# Mutating a minibinder against a DUF6883 domain-containing protein from Dyadobacter

Target sequence: MSKLPNCSEAVISRSKIEHYLLNPAHCEGKSKAMFFSKFGYSLANSSDFHESLRALACESLIIHIEERPPFGTRITTEGTLHTPDLRNPRVRIGWFFDRDDPKNIPRLITVIPVRSK

Starting binder sequence: GEGELSDEQWQALFEYDMNSESLKAKAKRKKKKMSPEARKIMKQAYNEVKAEVRRMHKAGIPVSAEQMGAMLMKRFKELLAQQ

Structure prediction before any mutation:
């Protein structure tokens, strides 16, 4: 199986987007915010970023699965992020499936750029 | 601002984020079985361990999810003993 399970139901937190991924003032996330800003994403269009990440949930492909009992499962996917400047960089996405969640819904943890192709 | 990390630095940040989430889940599960006092101590231990791991990653010292979990339980026990 090459796609993220239950990808259409993925939880992508707007708070994580606004306070971490696109927040240039966040000490741990500043590099990510700077990266995404080079491709046209900022707090001003964070809803577009959210929409692009939702598309990635189902368009990206699994490259690694790590079982982490008793907590759950980590899945790593890679795909092409649609960006306003159309350069569409390749990204790696971390997802977590909580063992306590009977619906097995993936939750986005983080996103980083990767070298393409 | 710095958006010019190496591939290795990007991957290290990725692992830190993923490991921090696992630690959060472990702390949350432990807190469900605890008194209010113990829950407060677990939250303190979680925050301390996360900060320490961040410092270690910035110093180039990798910390696995298993190591973080062990650090959490060790610190929690230490703080309980101070009660």
């Amino acid at each position: 199986m090459s796609k993220l399970p239950n990808c259409s139901e993925a939880v992508i937190s707007r708070s994580k987007i606004e306070h971490y991924l696109l927040n240039p003032a966040h000490c741990e996330g500043k590099s990510k915010a700077m990266f995404f800003s080079k491709f046209g994403y900022s707090l001003a269009n964070s809803s577009d970023f959210h929409e692009s990440l939702r598309a990635l949930a189902c368009e990206s492909l699994i490259i690694h699965i790590e079982e982490r009992p008793p907590f759950g499962t980590r899945i790593t996917t890679e795909g092409t992020l649609h960006t306003p400047d159309l350069r569409n960089p390749r990204v790696r996405i971390g997802w977590f499936f909580d063992r306590d969640d009977p619906k097995n819904i993936p939750r986005l943890i983080t996103v980083i750029p990767v070298r393409s192709k | 601002g710095e958006g010019e990390l190496s591939d290795e630095q990007w991957q290290a940040l990725f692992e830190y984020d993923m490991n921090s989430e696992s630690l959060k889940a472990k702390a949350k599960r432990k807190k469900k079985k605890m008194s209010p006092e113990a829950r407060k101590i677990m939250k303190q231990a979680y925050n301390e361990v996360k900060a320490e791991v961040r410092r270690m990653h910035k110093a180039g010292i990798p910390v696995s999810a298993e190591q973080m979990g062990a650090m959490l339980m060790k610190r929690f026990k230490e703080l309980l003993a101070q009660q």

All structures and binding outcomes here come from computation, and none has been measured.

## Candidate 1

Does D17A do anything to the starting design's binding?

Prediction: Yes, it weakens it greatly. In the binder's first helix, D17 hydrogen-bonds to target Y20 and T110 and forms a salt bridge with target K32. Alanine can do neither, which probably explains why no reliable complex emerges. The starting design remains the template, the best design so far and the base for the next mutation.

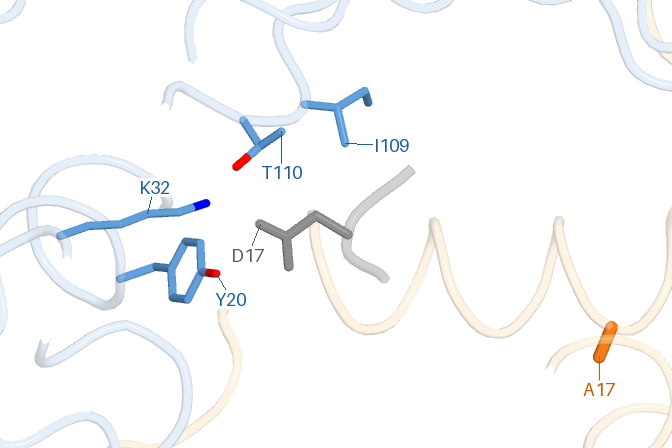
D17A overlaid on the template's pose near target Y20, K32 and T110, with the old side chain gray, the new one orange and target residues blue. Dashes in these pictures mark polar contacts in a single prediction; a bond that most other predictions lack is treated as absent in the text.

## Candidate 2

Does A65F compromise binding?

Prediction: No, binding is about the same. A65, in the binder's third helix, only grazes target R68 and R74. Phenylalanine rests against target R68 and F71, while binder A25 and R29 gain contact with target F96 and P70, respectively. The extra contact brings no clear benefit, and A65 stays.

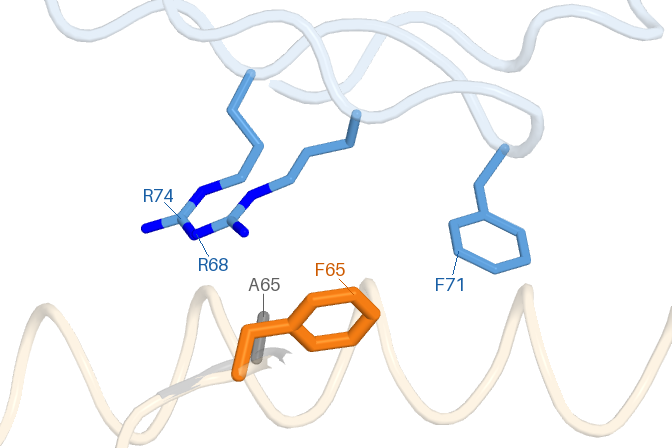
A65F beside target R68, F71 and R74.

## Candidate 3

Does Y16H/K31M raise, lower or preserve binding to the target?

Prediction: It raises it. Binder Y16 lies against target E28 and hydrogen-bonds to it, whereas histidine only brushes that loop residue. Binder position 31 makes no lasting contact as lysine or methionine, and binder L13 loses its packing against target K32. These contacts do not explain the gain, and neither mutation is tested alone. The pair becomes part of the template.

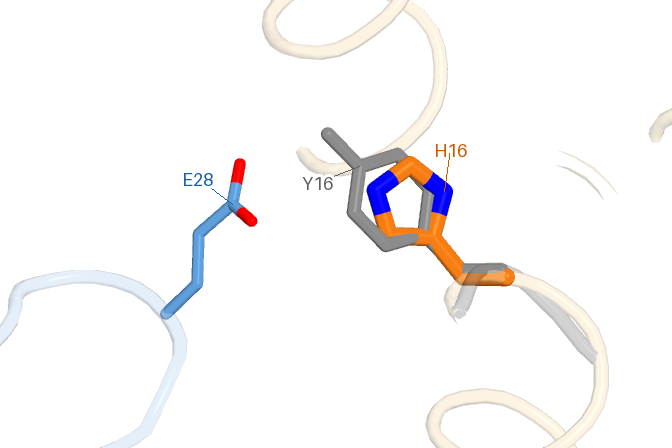
Y16H beside target E28.

## Candidate 4

Does D17F have any effect on binding?

Prediction: Yes, it weakens it sharply, leaving no dependable binding geometry. Binder D17 sits near the like charge of target E28, but it also bonds to target Y20, K32 and T110. A bulky, nonpolar ring gives up those partners and may crowd the site. The template is unchanged.

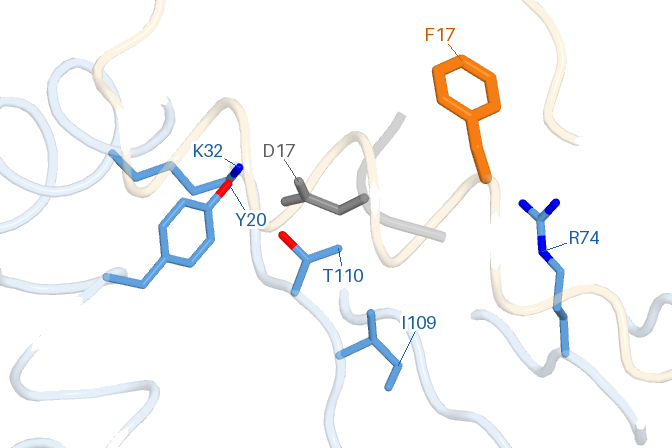
D17F overlaid on the template's pose near target Y20, K32 and T110.

## Candidate 5

Is binding compromised by M18Y/K26L?

Prediction: Yes, severely, and the binder cannot be placed with confidence. Its M18 nestles against target R74, G94, I109 and T110 on the strands, and its K26 leans on target F71. A rigid tyrosine may not fit where flexible methionine does, though the leucine could also contribute. Neither mutation is kept.

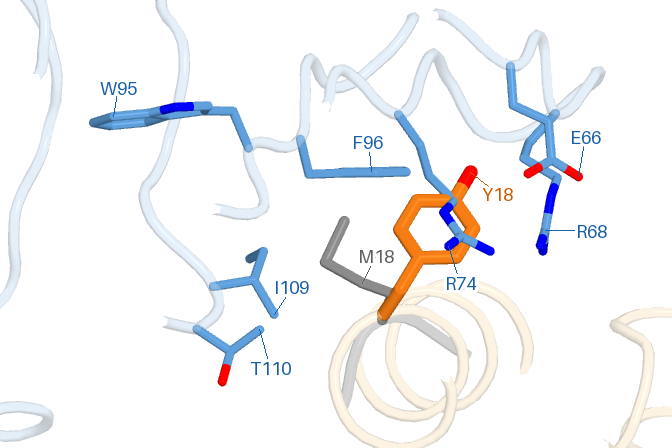
M18Y overlaid on the template's pose near target R74, F96, I109 and T110.

## Candidate 6

Does F14V/D17M/K26L raise, lower or preserve binding?

Prediction: It lowers it a great deal. Binder F14 covers target T76, R92, I93, G94, T110 and I112, and binder K26 touches target F71. No credible complex forms after the change. Losing the carboxylate at binder position 17 could be enough, as the earlier single mutations suggest, but the three effects cannot be separated. The template stands.

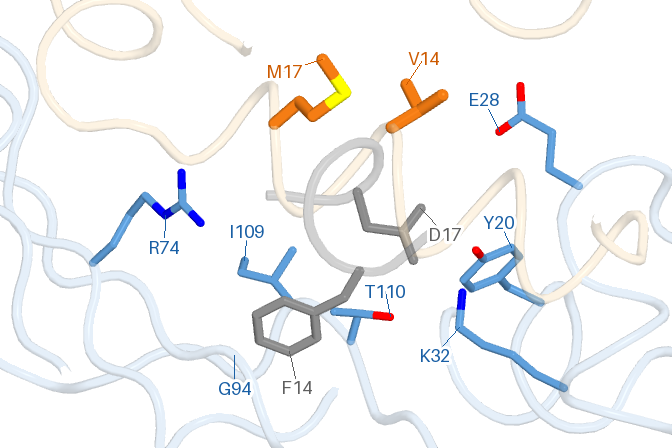
F14V and D17M overlaid on the template's pose near target Y20, K32, G94 and T110.

## Candidate 7

Does E21R/A25N/K26R do anything to binding?

Prediction: Yes, it weakens it drastically, and the docking becomes uncertain. Binder E21 forms a salt bridge with target R107 and contacts target F96 and I109, while binder A25 and K26 sit by target F71. Putting a positive charge next to R107 is a plausible cause, though it is not isolated here. All three mutations are dropped.

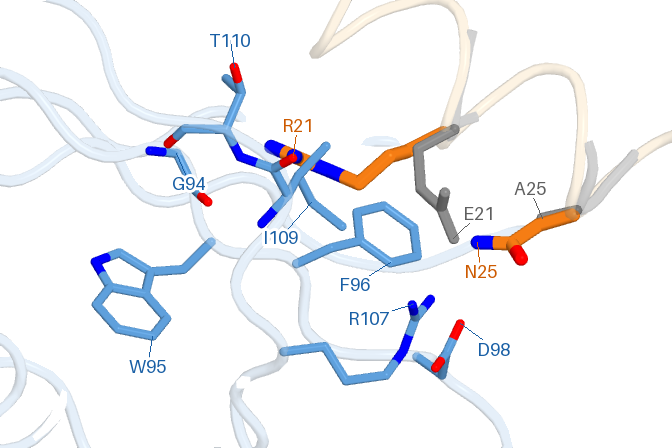
E21R and A25N overlaid on the template's pose near target F96, R107 and I109.

## Candidate 8

Does L13V/F14N/H16R compromise binding?

Prediction: Yes, heavily, with no trustworthy arrangement of the two chains. Binder L13 and H16 make only glancing contact with target K32 and E28, respectively, while binder F14 spreads across the target's strands. Three close neighbors in the helix change together, so the loss cannot be pinned on any one. The template stays as it is.

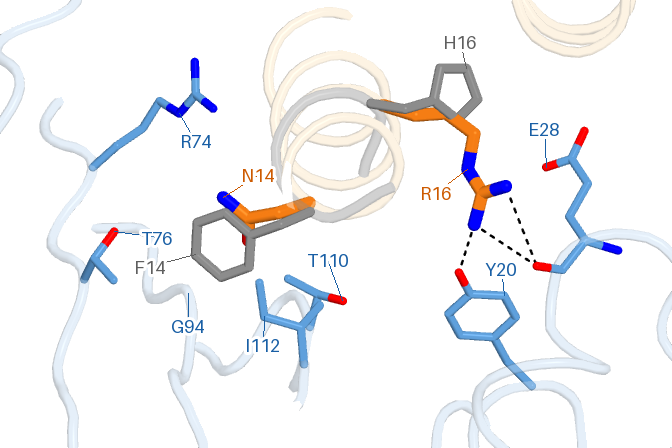
F14N and H16R near target Y20, E28, T76, T110 and I112.

## Candidate 9

Does R29Q raise, lower or preserve binding?

Prediction: It roughly preserves it. Binder R29 rests on target F71, hydrogen-bonds to its backbone and forms a salt bridge with target D100. Glutamine retains only a light touch on F71. The arginine's interactions seem to add little, perhaps because water competes for them. The template keeps R29.

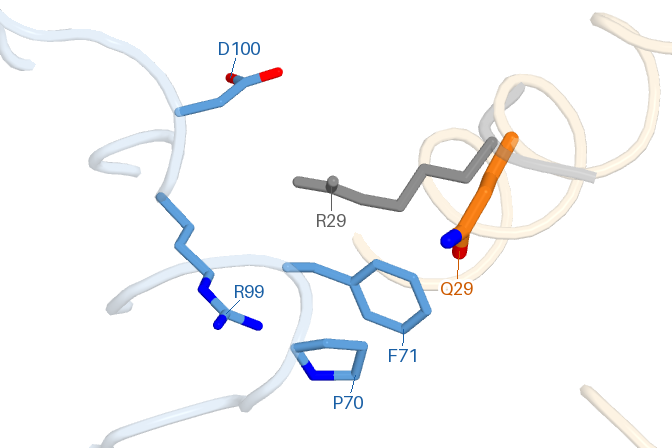
R29Q near target P70, F71, R99 and D100.

## Candidate 10

Does D7E/W10Y/A25V make any difference to binding?

Prediction: Yes, it makes it far weaker, and no convincing complex remains. Binder D7 pairs with target R115, binder W10 fits among target S31, K32, F35, I112 and P113, and binder A25 skims target F71. Tyrosine may fill the tryptophan's space poorly, but a longer acid or a branched valine in the helix could also matter. None is carried forward.

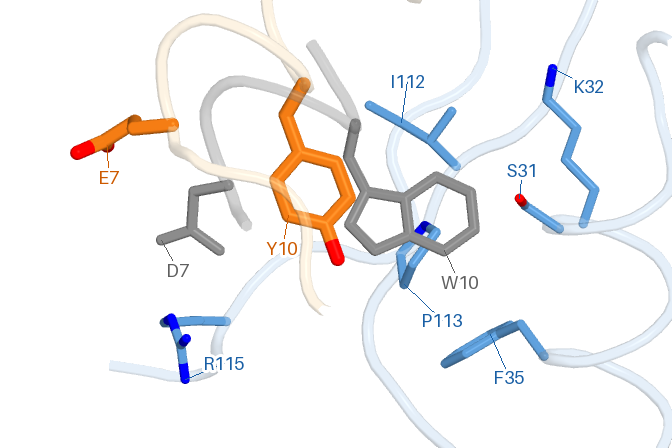
W10Y and D7E overlaid on the template's pose near target K32, F35, P113 and R115.

## Candidate 11

Does M18D compromise binding?

Prediction: Yes, badly, leaving the binder without a reliable position. Aspartate is too short to reproduce methionine's contacts with target R74, G94, I109 and T110. It probably also puts a charge on a largely nonpolar patch, a cost that nearby R74 does not appear to offset. M18 stays.

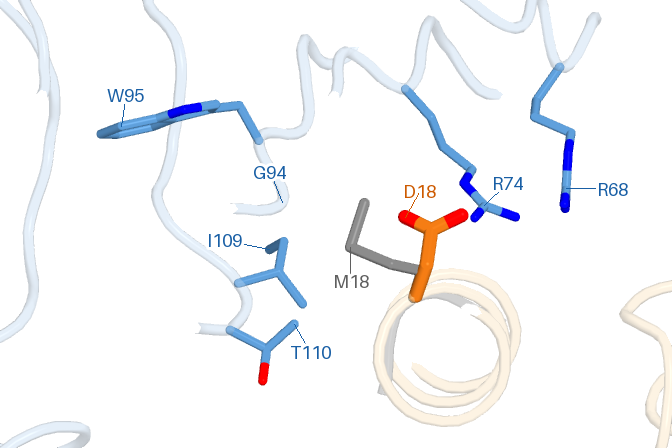
M18D overlaid on the template's pose near target R74, G94, I109 and T110.

## Candidate 12

Does F14I raise, lower or preserve binding?

Prediction: It lowers it steeply, and the complex loses its well-defined geometry. Binder F14 lays a flat ring over the target's strands around G94, T110 and I112. Isoleucine is also hydrophobic, but it branches close to the backbone and may fit this surface poorly. Hydrophobicity alone seems insufficient, and the mutation is discarded.

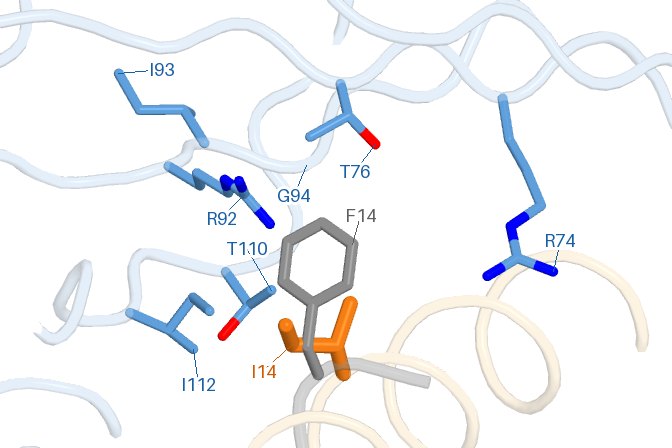
F14I near target T76, R92, G94, T110 and I112.

## Candidate 13

Does D17E do anything to binding at all?

Prediction: Yes, it strengthens it. Glutamate keeps the hydrogen bonds to target Y20 and T110 and the salt bridge with target K32, and the close approach to negatively charged target E28 disappears. Binder L13 regains contact with K32, while binder R54 loses its packing against E28. The extra methylene probably places the essential charge more comfortably. E17 joins the template.

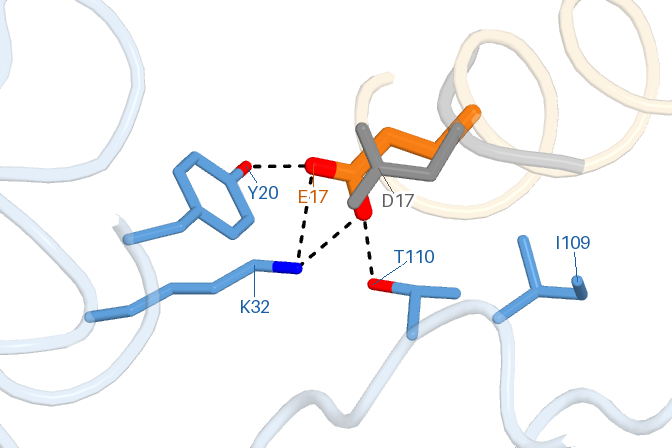
D17E among target Y20, K32, I109 and T110.

## Candidate 14

With E17 in place, does R29Q compromise binding?

Prediction: No, binding is essentially intact. Here binder R29 contacts target F71 and pairs with target D100, but it also lies near positively charged target R99. Glutamine just grazes target P70 and D100, and binder R54 settles back against target E28. Losing an attraction and a repulsion together may roughly cancel out. R29 is retained.

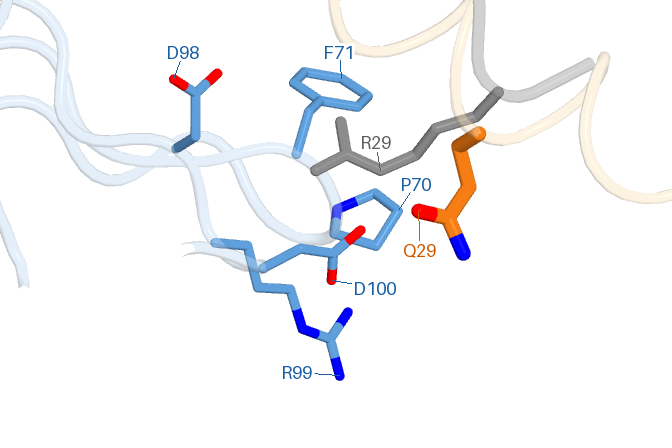
R29Q beside target P70, F71, R99 and D100.

## Candidate 15

On its own, does E21R raise, lower or preserve binding?

Prediction: It lowers it drastically, with no dependable docking. Binder E21 touches target I109 and forms a salt bridge with target R107, so arginine likely turns attraction into repulsion while adding bulk. This mutation could by itself account for the outcome of candidate 7. The template keeps E21.

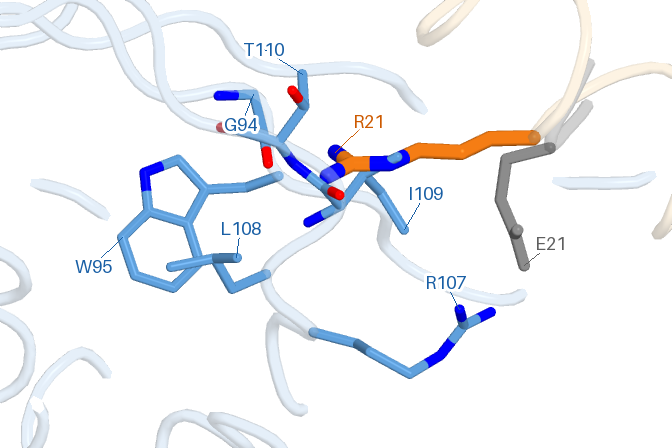
E21R overlaid on the template's pose near target R107, I109 and T110.

## Candidate 16

Does M18D affect binding now that the template carries E17?

Prediction: Yes, it again weakens it greatly, and the binder's placement is uncertain. M18 still lies against target R74, G94, I109 and T110. A better neighbor apparently cannot make up for replacing that long, nonpolar side chain with a short, charged one. The template is unchanged.

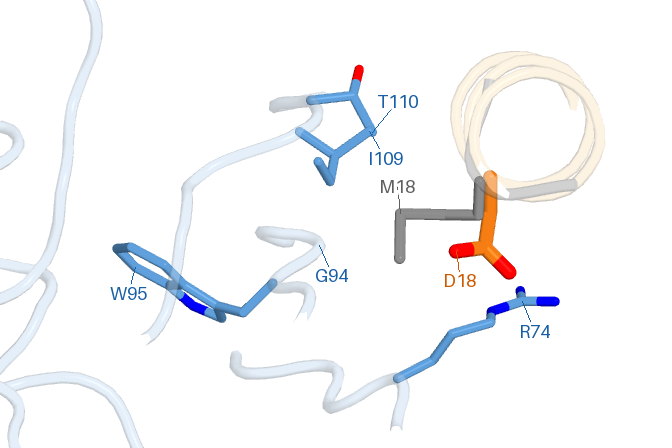
M18D overlaid on the template's pose beside target R74, G94, I109 and T110.

## Candidate 17

Is binding compromised by L5Q/M18F/A65Q?

Prediction: Yes, severely, and no reliable complex appears. L5, in the binder's opening loop, rests on target S31, and binder A65 hardly reaches target R68. Binder M18 has the broadest contact of the three. As with tyrosine, a ring may be too bulky for its niche near target G94, though neither aromatic is tested alone. All three mutations are set aside.

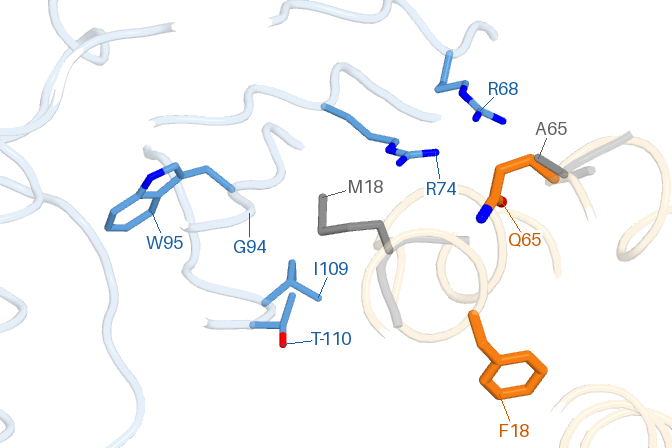
M18F and A65Q overlaid on the template's pose near target R68, R74, G94 and I109.

## Candidate 18

Does K26Y raise, lower or preserve binding?

Prediction: It raises it. Binder K26 contacts only target F71, whereas tyrosine lies against both P70 and F71. Aromatic rings pair well with proline and phenylalanine, which probably explains the gain. Nearby, binder L23 reaches F71, binder N19 hydrogen-bonds to target R68, and binder R29 shifts its packing from F71 to target D100. Y26 enters the template.

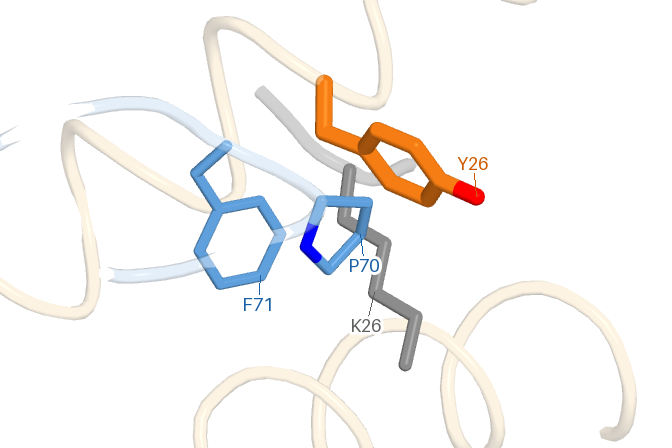
K26Y beside target P70 and F71.

## Candidate 19

Does F14N/E15Q/S20M do anything to binding?

Prediction: Yes, it strengthens it. Binder N14 gives up most of phenylalanine's contacts, keeping target I112 and adding a hydrogen bond to target K32. Binder Q15 loses glutamate's salt bridge with target R74, and binder position 20 has no steady contact before or after.

Elsewhere, binder E17 and E21 gain packing against target K32 and F96, respectively, and binder M18 gains a hydrogen bond with target R74 that involves the backbone. Binder W10 loses target F35 and I112, and binder Q11 loses its hydrogen bond to target R92. The helix may be settling into a slightly different fit. F14N also appears in the much poorer candidate 8, so context seems to matter and no single mutation can take the credit. All three are kept.

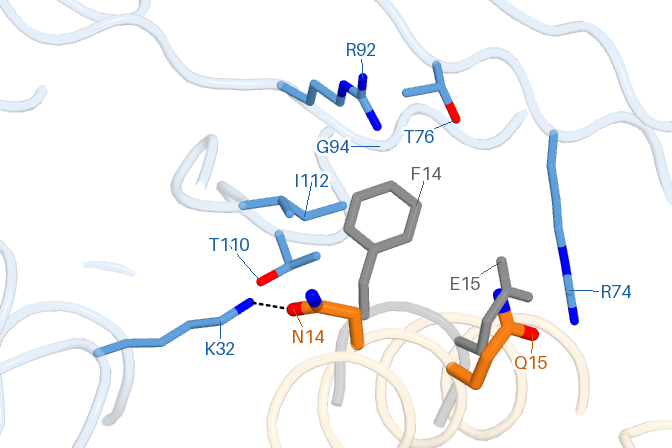
F14N and E15Q near target K32, R74, T110 and I112.

## The final design

The best design overall is candidate 19, which carries F14N/E15Q/Y16H/D17E/S20M/K26Y/K31M relative to the start. It is predicted to bind far better than the starting design, with a confidently modelled interface.

Final binder sequence: GEGELSDEQWQALNQHEMNMESLKAYAKRKMKKMSPEARKIMKQAYNEVKAEVRRMHKAGIPVSAEQMGAMLMKRFKELLAQQ

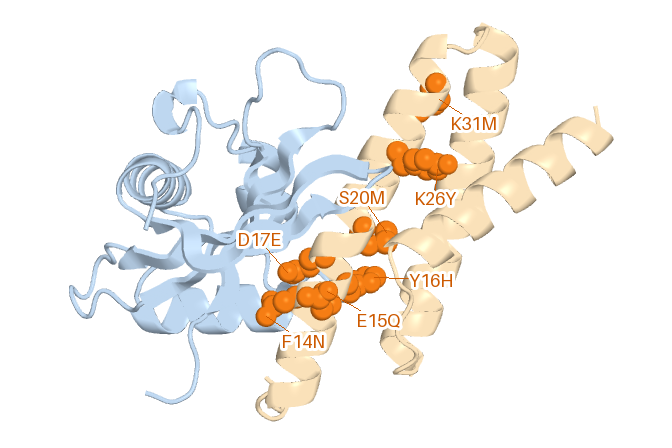
The whole final complex, with the target pale blue, the binder pale orange and the side chains that differ from the start shown as orange spheres.

## What this target wants from a binder

The predictions favor a binder whose first helix carries most of the interface. Its position 17 needs an acid to engage target Y20, K32 and T110, and glutamate does better than aspartate. Position 18 favors flexible, nonpolar methionine against target R74, G94 and I109. Position 21 favors glutamate, which pairs with target R107 in earlier templates and target K16 in the final design. Position 26 benefits from tyrosine against target P70 and F71.

Binder position 14 depends on context: phenylalanine serves in the earlier templates, and asparagine does well alongside Q15 and M20 in the last. Binder W10 and D7, near target P113 and R115, are worth keeping, though neither is tested alone. Glutamine at binder position 29 or phenylalanine at 65 makes little predicted difference.

The predictions argue against removing the binder's acid at 17, putting aspartate at 18, reversing the charge at 21 or using isoleucine at 14. Aromatic rings at 18 and valine at 14 also look risky, although they appear only alongside other mutations.